# Nanobody design against a phage gp6-like head-tail connector protein

The target was a phage gp6-like head-tail connector protein from Bacillales: MNSDIITDELLEEFKDRMKISHSAEDESLKKLLFESYEELQDMCGEFSLETSVTGKGLVMERSRYVYNDATEFFEANFKTALMRLGFKNYLATRGISDGGEEV

The starting nanobody, numbered sequentially along its chain, was: QVQLQESGGGLVQAGGSLRLSCAASGSISSDNLMGWYRQAPGKQRELVAAILSDGRTSYANSVKGRFTISRDNAANTVYLQMNSLKPEDTAVYYCNVVDTINGRIEETYWGQGTQVTVSS

In silico complex, binder last:
Amino acid sequence: MNSDIITDELLEEFKDRMKISHSAEDESLKKLLFESYEELQDMCGEFSLETSVTGKGLVMERSRYVYNDATEFFEANFKTALMRLGFKNYLATRGISDGGEEV
Amino acid sequence: QVQLQESGGGLVQAGGSLRLSCAASGSISSDNLMGWYRQAPGKQRELVAAILSDGRTSYANSVKGRFTISRDNAANTVYLQMNSLKPEDTAVYYCNVVDTINGRIEETYWGQGTQVTVSS
Repeated sequence: MNSDIITDELLEEFKDRMKISHSAEDESLKKLLFESYEELQDMCGEFSLETSVTGKGLVMERSRYVYNDATEFFEANFKTALMRLGFKNYLATRGISDGGEEV
Repeated sequence: QVQLQESGGGLVQAGGSLRLSCAASGSISSDNLMGWYRQAPGKQRELVAAILSDGRTSYANSVKGRFTISRDNAANTVYLQMNSLKPEDTAVYYCNVVDTINGRIEETYWGQGTQVTVSS
């Protein structure tokens, strides 16, 4: 139902990272990637998987941790990256991108 | 509950310098964003500079190269060194702290403001 957001290209990139060469888990892996994307947007603010390199990377890293039953370690291990993404998005809502002025 | 105490504002001639300080008292997490906003008469409040608890900084384009934000995490204190001041820098400067828990923004705190006036 939100599998359109998780492209086949992203799925294959994730499977390459995980060294998964079969398709038996493809649907469950797409669900996992989507759940990671939704959770990270709840944490860090909205971002596009198409344009946010950092956001996409974190989606894949969270998914790797969940897949390996290590979910409780993800936030601590990526605390700095999560904080930076969240504050980047926060500052953008305040009109600070590289030349942001408010009228 | 967090309280912010600003100091260092005043009157200065164009080309001069001022250093603003803001100390946060109370309990904040180790993961926060401290910053300075300013509001000139008749204008909206704007972000001037921000510094993350890990030291990463952001600046408005109008102050890059002239202003330097820094912080002392042990003292929960943020500073703004303002050099080469211009009349258009005249504003009330407000300290701001954005506190987080596990990367999520939870609370935002504001100081009372300190006046900076740059005479030509």

All structures and binding effects described here were computed, and none was measured.

## The CDR loops

Trial 1 changed the binder's leucine 33 to arginine (CDR1), leucine 52 to aspartate (CDR2) and valine 98 to asparagine (CDR3). Predicted affinity decreased. Neither this variant nor the starting design, which remained the reference, docked convincingly, so contacts could not explain the difference.

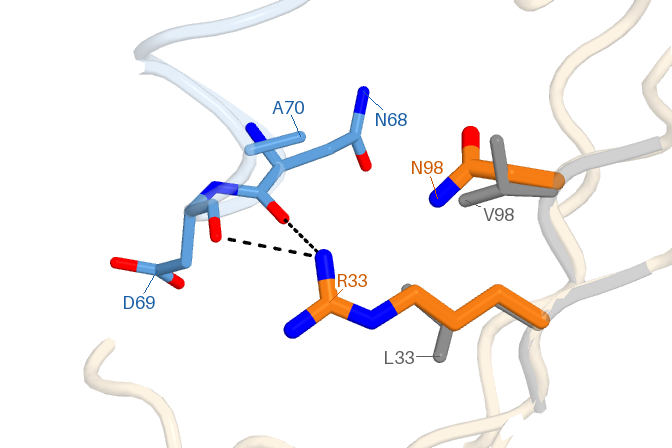
Leucine 33 to arginine and valine 98 to asparagine, overlaid near target Asn68 and Asp69, with old side chains gray, new ones orange and target residues blue. Each close-up shows one of several predicted models, with close polar atoms joined by dashes; only those that persist from model to model count as bonds in the text.

Trial 2 mutated leucine 33 to glutamate and, in CDR2, aspartate 54 to glutamate, and was predicted to bind worse. The binder's placement remained too uncertain to interpret.

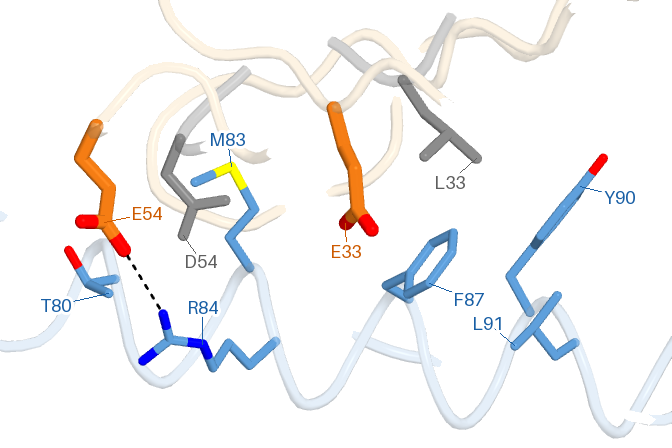
Leucine 33 and aspartate 54 to glutamate, with target Met83, Arg84 and Phe87.

Trial 3, alanine 50 to asparagine in CDR2 and asparagine 96 to lysine in CDR3, was expected to reduce affinity. Again, no reliable binding mode emerged.

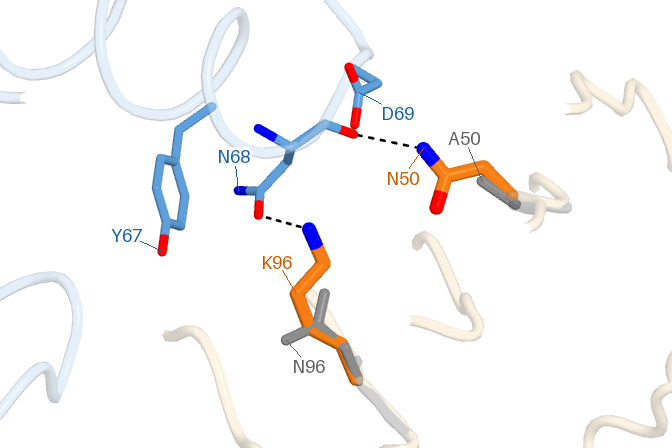
Alanine 50 to asparagine and asparagine 96 to lysine, overlaid near target Tyr67 and Asn68.

Trial 4 changed glycine 103 to phenylalanine and isoleucine 105 to arginine, both in CDR3. Predicted affinity increased, making this the reference. The binder now docked confidently: its Phe103 packed against target Cys44 and formed a backbone hydrogen bond with target Met43, while its Arg105 found no stable partner. The ring plausibly supplied a hydrophobic anchor that glycine lacked, although neither mutation was tried alone.

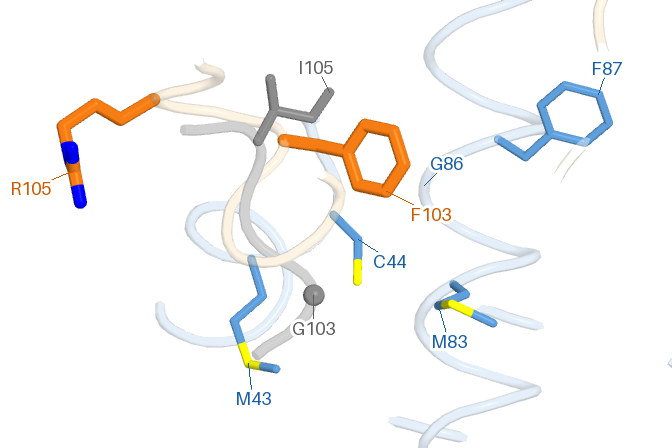
Glycine 103 to phenylalanine and isoleucine 105 to arginine, overlaid near target Met43 and Cys44.

## Around the target's Met83 and Phe87

Trial 5 combined serine 58 to aspartate in CDR2 with phenylalanine 103 to tyrosine, and was predicted to bind far worse. The binder's Ser58 had rested against target Phe87 and Leu91, and its Phe103 against target Cys44; now no dependable pose remained. Burying either a carboxylate or a hydroxyl against these nonpolar residues could have been costly.

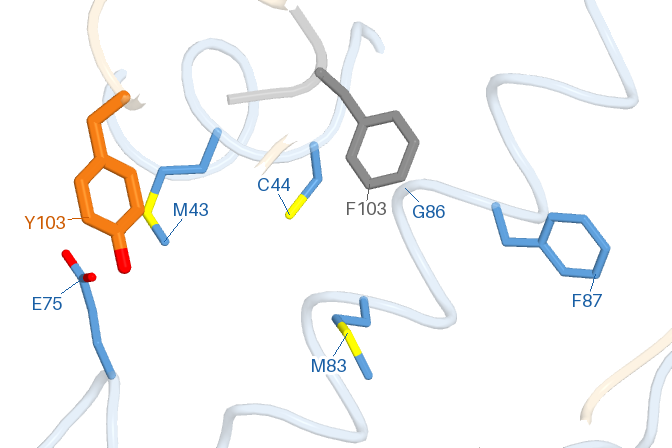
Phenylalanine 103 to tyrosine, placed on the earlier pose beside target Met43 and Cys44.

In trial 6, aspartate 31 to histidine in CDR1 and serine 53 to leucine in CDR2 decreased predicted affinity. The binder's Asp31 had paired with target Lys79 and packed against target Met83, whereas histidine held neither contact. Leucine packed against Met83 where serine had only grazed it, but binder Arg104 lost its salt bridge to target Asp42. The added packing apparently did not compensate.

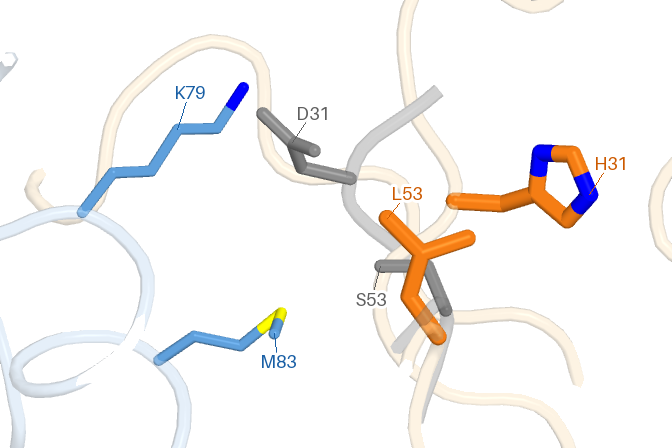
Aspartate 31 to histidine and serine 53 to leucine, with target Lys79 and Met83.

Trial 7 changed serine 58 to glycine and tyrosine 59 to arginine in CDR2. It was predicted to bind better and became the reference. Glycine only brushed target Phe87 and Leu91, where serine had packed, and both residues at 59 merely skimmed target Ile96. These contacts did not explain the gain, though removing a hydroxyl from a nonpolar surface may have helped.

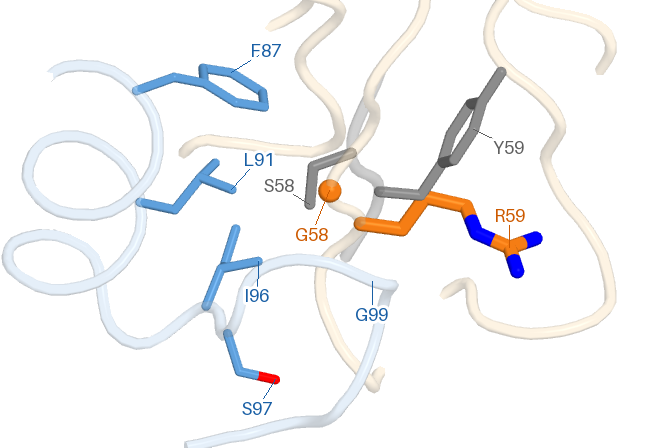
Serine 58 to glycine and tyrosine 59 to arginine, with target Phe87, Leu91 and Ile96.

Trial 8 mutated serine 30 to arginine (CDR1), arginine 56 to threonine (CDR2) and isoleucine 101 to arginine (CDR3). Predicted affinity was about the same. Threonine replaced a like-charge approach to target Arg84 with a hydrogen bond, but gave up a salt bridge to target Asp98. Binder position 101 stopped packing against target Met83, and position 30 stayed uninvolved. Gains and losses may have cancelled.

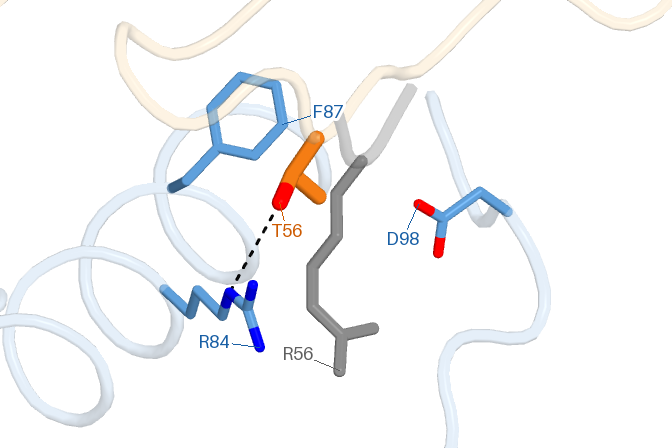
Arginine 56 to threonine, with target Arg84, Phe87 and Asp98.

## CDR3 and its neighbouring loops

Trial 9, phenylalanine 103 to methionine and arginine 104 to lysine in CDR3, left predicted affinity essentially unchanged. Methionine lost the backbone hydrogen bond but packed against target Met43, Leu82 and Met83. Lysine kept the salt bridge to target Glu39 while dropping the one to Asp42. Preserving hydrophobic bulk and positive charge seemed sufficient.

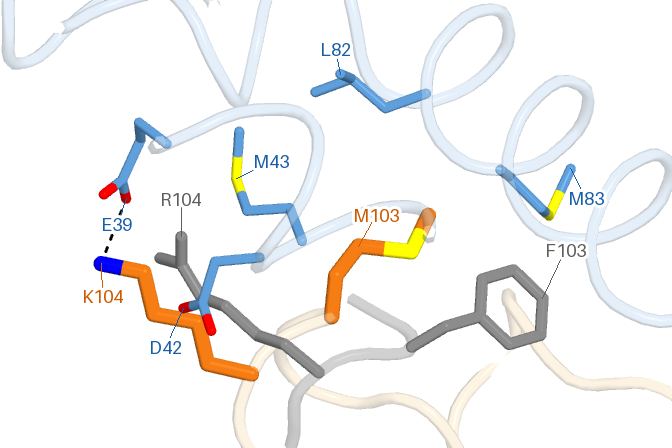
Phenylalanine 103 to methionine and arginine 104 to lysine, overlaid near target Glu39, Asp42 and Met43.

Trial 10 changed arginine 59 to tyrosine and isoleucine 101 to valine, and was predicted to bind about as well. Binder position 59 stayed peripheral, and the shorter valine lost contact with target Met83. Binder Phe103 traded its backbone hydrogen bond for packing against target Lys79 and Leu82. The similar outcome suggested that Arg59 had contributed little.

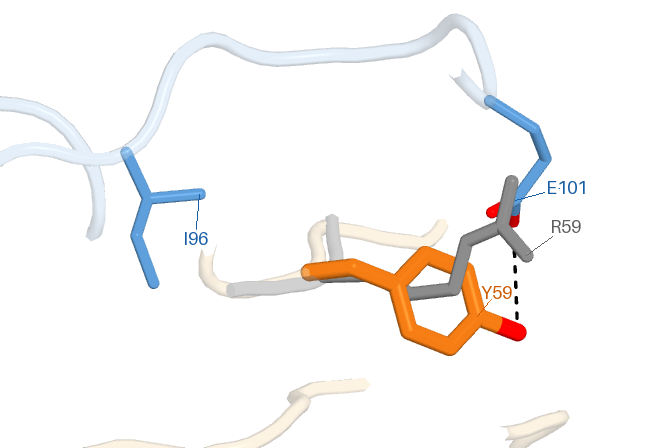
Arginine 59 to tyrosine, with target Ile96 and Glu101.

Trial 11 mutated aspartate 54 to asparagine, arginine 59 to phenylalanine and, in CDR3, asparagine 102 to valine. No clear change in affinity was predicted. Valine packed against target Cys44, Leu82 and Met83, where asparagine had been loosely engaged. That possibly offset the loss of binder Asp54's salt bridge to target Arg84 and its packing against Met83. Binder position 59 remained marginal.

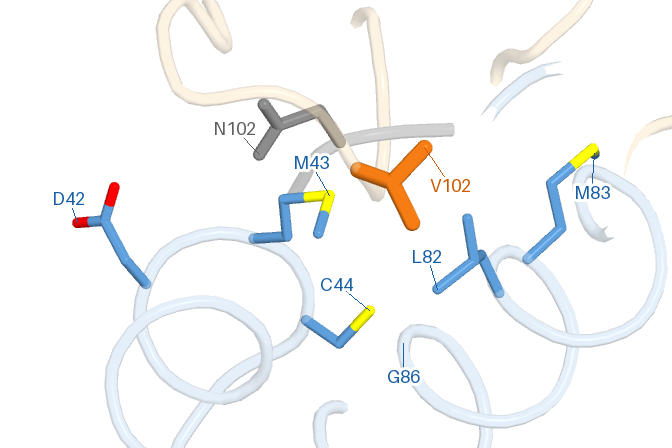
Asparagine 102 to valine, with target Cys44, Leu82 and Met83.

## CDR1 and CDR2 along the Phe87 helix

In trial 12, leucine 33 to glutamine and glycine 58 to lysine sharply decreased predicted affinity. The binder's Leu33 had packed against target Phe87 and Tyr90, and its Gly58 had lain near target Leu91, but the variant no longer docked reliably. As in trial 5, a charge at 58 accompanied loss of the pose, suggesting a tight, nonpolar site, though glutamine could also have been responsible.

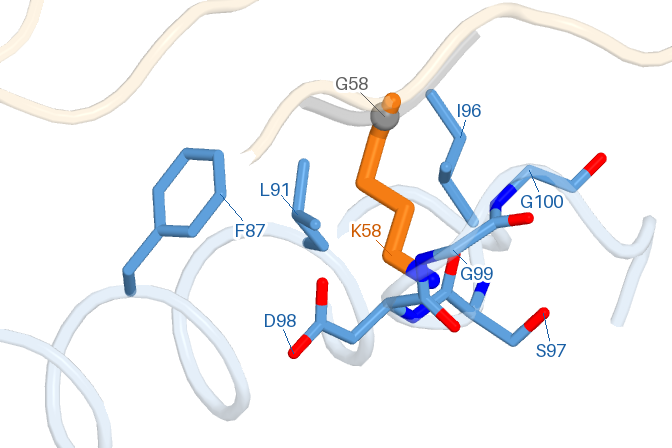
Glycine 58 to lysine, placed on the earlier pose beside target Phe87, Leu91 and Ile96.

Trial 13 changed arginine 56 to serine and, in CDR3, threonine 100 to isoleucine. The pair was expected to enhance affinity and became the reference. Serine kept the packing against target Phe87 and removed the positive charge beside target Arg84, at the cost of the salt bridge to target Asp98. Isoleucine lightly touched target Met83, where threonine had made no lasting contact. Binder Phe103 exchanged its backbone hydrogen bond for packing against target Lys79 and Leu82. Less repulsion and more nonpolar contact may both have helped.

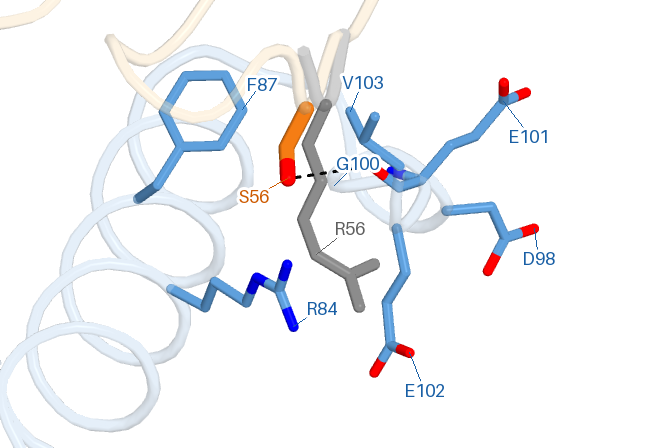
Arginine 56 to serine, with target Arg84, Phe87 and Asp98.

Trial 14, aspartate 31 to isoleucine and leucine 33 to isoleucine, was predicted to bind similarly. Binder Ile33 preserved the packing against target Phe87 and Tyr90. Binder Ile31 still lay against target Lys79 and Met83 but could not form the salt bridge. A new hydrogen bond from binder Ser30 to that lysine perhaps compensated.

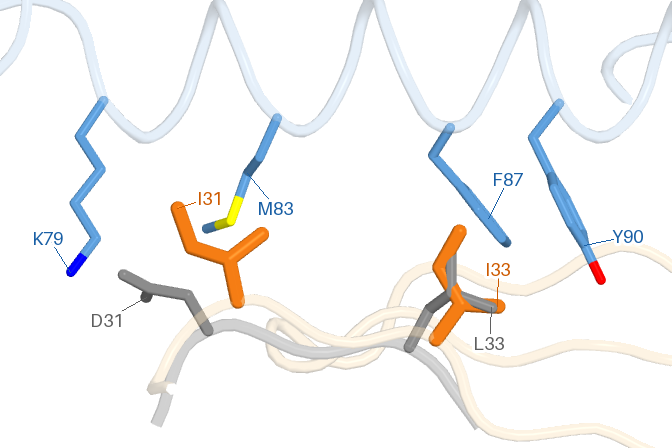
Aspartate 31 and leucine 33 to isoleucine, with target Lys79, Met83, Phe87 and Tyr90.

## The target's Lys79 and acidic edge

Trial 15 changed aspartate 31 to methionine and arginine 104 to alanine, and was expected to reduce affinity. Methionine retained packing against target Lys79 and Met83, but the salt bridges to target Lys79, Glu39 and Asp42 all disappeared. Binder Phe103 also lost some packing. Removing charge pairs from both loops together may have cost too much.

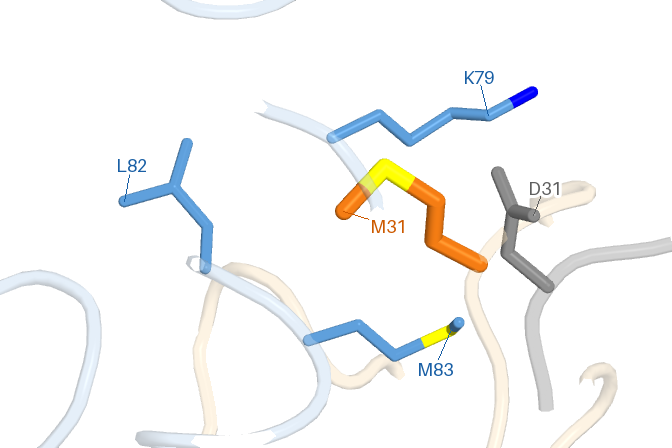
Aspartate 31 to methionine, with target Lys79, Leu82 and Met83.

Trial 16, aspartate 31 to tyrosine and phenylalanine 103 to isoleucine, was predicted to bind worse. Tyrosine exchanged the salt bridge to target Lys79 for a hydrogen bond to target Glu75. Isoleucine left phenylalanine's pocket, formed by target Met43, Glu75, Lys79, Leu82 and Met83, and instead packed against target Tyr90 and made a backbone hydrogen bond to Met43. Binder Arg104 lost target Glu39. The beta-branched side chain may have fitted the pocket poorly.

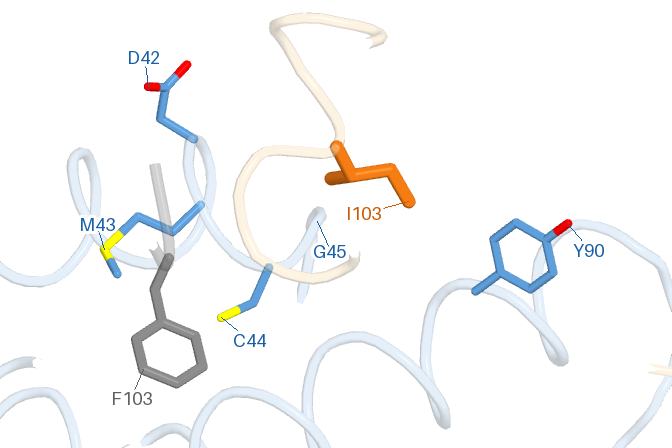
Phenylalanine 103 to isoleucine, overlaid near target Met43, Cys44 and Tyr90.

## The target's aromatic patch and its rim

Trial 17 mutated leucine 33 to lysine and phenylalanine 103 to leucine, with little change in predicted affinity. Lysine still packed against target Phe87 and Tyr90, presumably through its aliphatic stem, so this site could accommodate a charged residue. Leucine stayed in the pocket, against target Met43, Glu75 and Leu82.

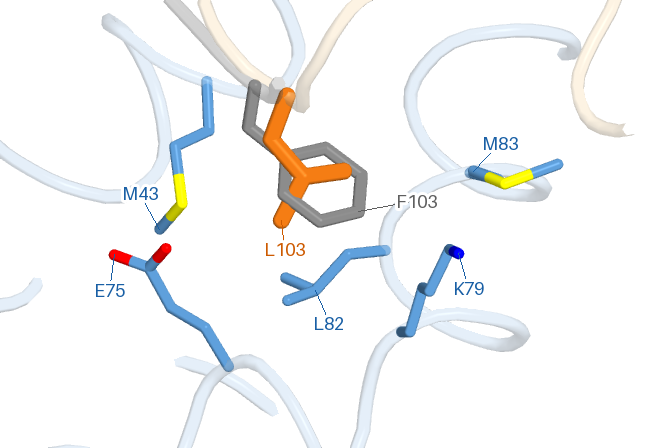
Phenylalanine 103 to leucine, with target Met43, Glu75 and Leu82.

Trial 18 changed leucine 33 to isoleucine, arginine 59 to tyrosine and, in CDR3, glutamate 107 to glycine. Predicted affinity increased, and this became the reference. Contacts at the mutated positions hardly changed, and neither residue at 107 engaged the target. Elsewhere, binder Ile100, Arg104 and Arg105 gained packing against target Met83, Asp42 and Tyr90, respectively. The first two mutations had appeared in neutral trials, so glycine may have let CDR3 settle, but its effect was not isolated.

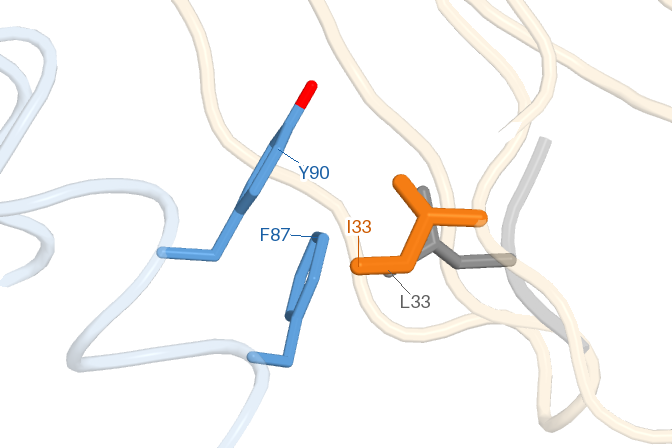
Leucine 33 to isoleucine, with target Phe87 and Tyr90.

Trial 19, serine 56 to phenylalanine and arginine 104 to leucine, left predicted affinity roughly level. Phenylalanine extended serine's contact with target Phe87 to target Arg84, Lys88 and Gly100. Leucine kept the packing against target Met43 but lost both salt bridges. The wider CDR2 contact may have balanced that loss.

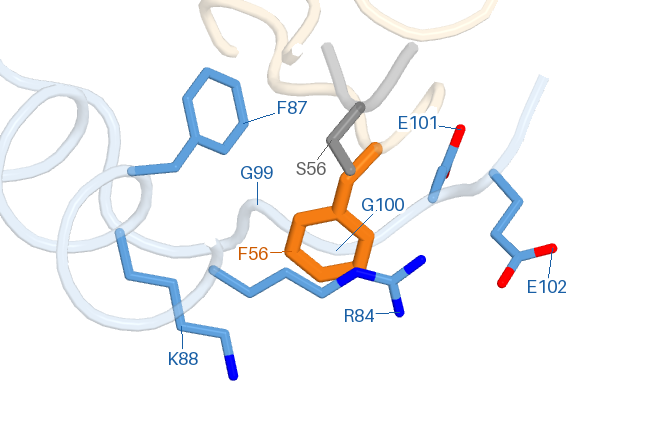
Serine 56 to phenylalanine, with target Arg84, Phe87 and Lys88.

## What the target wants from a binder

The best design came from trial 18 and was predicted to bind far better than the start, with a confidently modelled interface. It carried Ile33, Ser56, Gly58, Ile100, Phe103, Arg105 and Gly107, with the original Tyr59 restored: QVQLQESGGGLVQAGGSLRLSCAASGSISSDNIMGWYRQAPGKQRELVAAILSDGSTGYANSVKGRFTISRDNAANTVYLQMNSLKPEDTAVYYCNVVDIINFRREGTYWGQGTQVTVSS

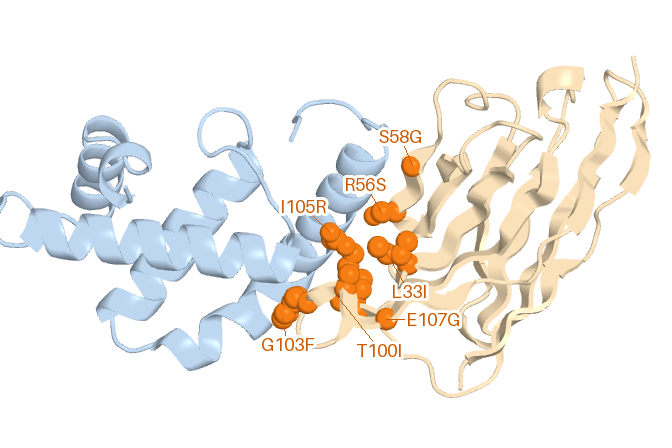
The final complex, with the target pale blue, the binder pale orange and side chains that differ from the start as orange spheres.

The predictions favored nonpolar cover for the target's Met83, Phe87 and Tyr90, supplied by binder Ile33, Ala50, Leu52 and Ile100. In the binder's framework, Leu47 extended this packing, and Tyr37 hydrogen-bonded to target Tyr90 and Arg94. The pocket around target Met43 and Leu82 suited phenylalanine at binder position 103, with leucine and methionine tolerated.

Around this core, the predictions favored complementary charges: binder Asp31 against target Lys79, Asp54 against target Arg84, and Arg104 against target Glu39 and Asp42. Each could be given up where new contacts appeared. Binder position 58 did best as glycine, position 56 accepted varied uncharged residues, and position 59 mattered little.

The predictions argued against a charge at binder position 58, tyrosine or isoleucine at 103, and removing the charges at 31 and 104 together. Because every trial combined mutations, these preferences remained inferences.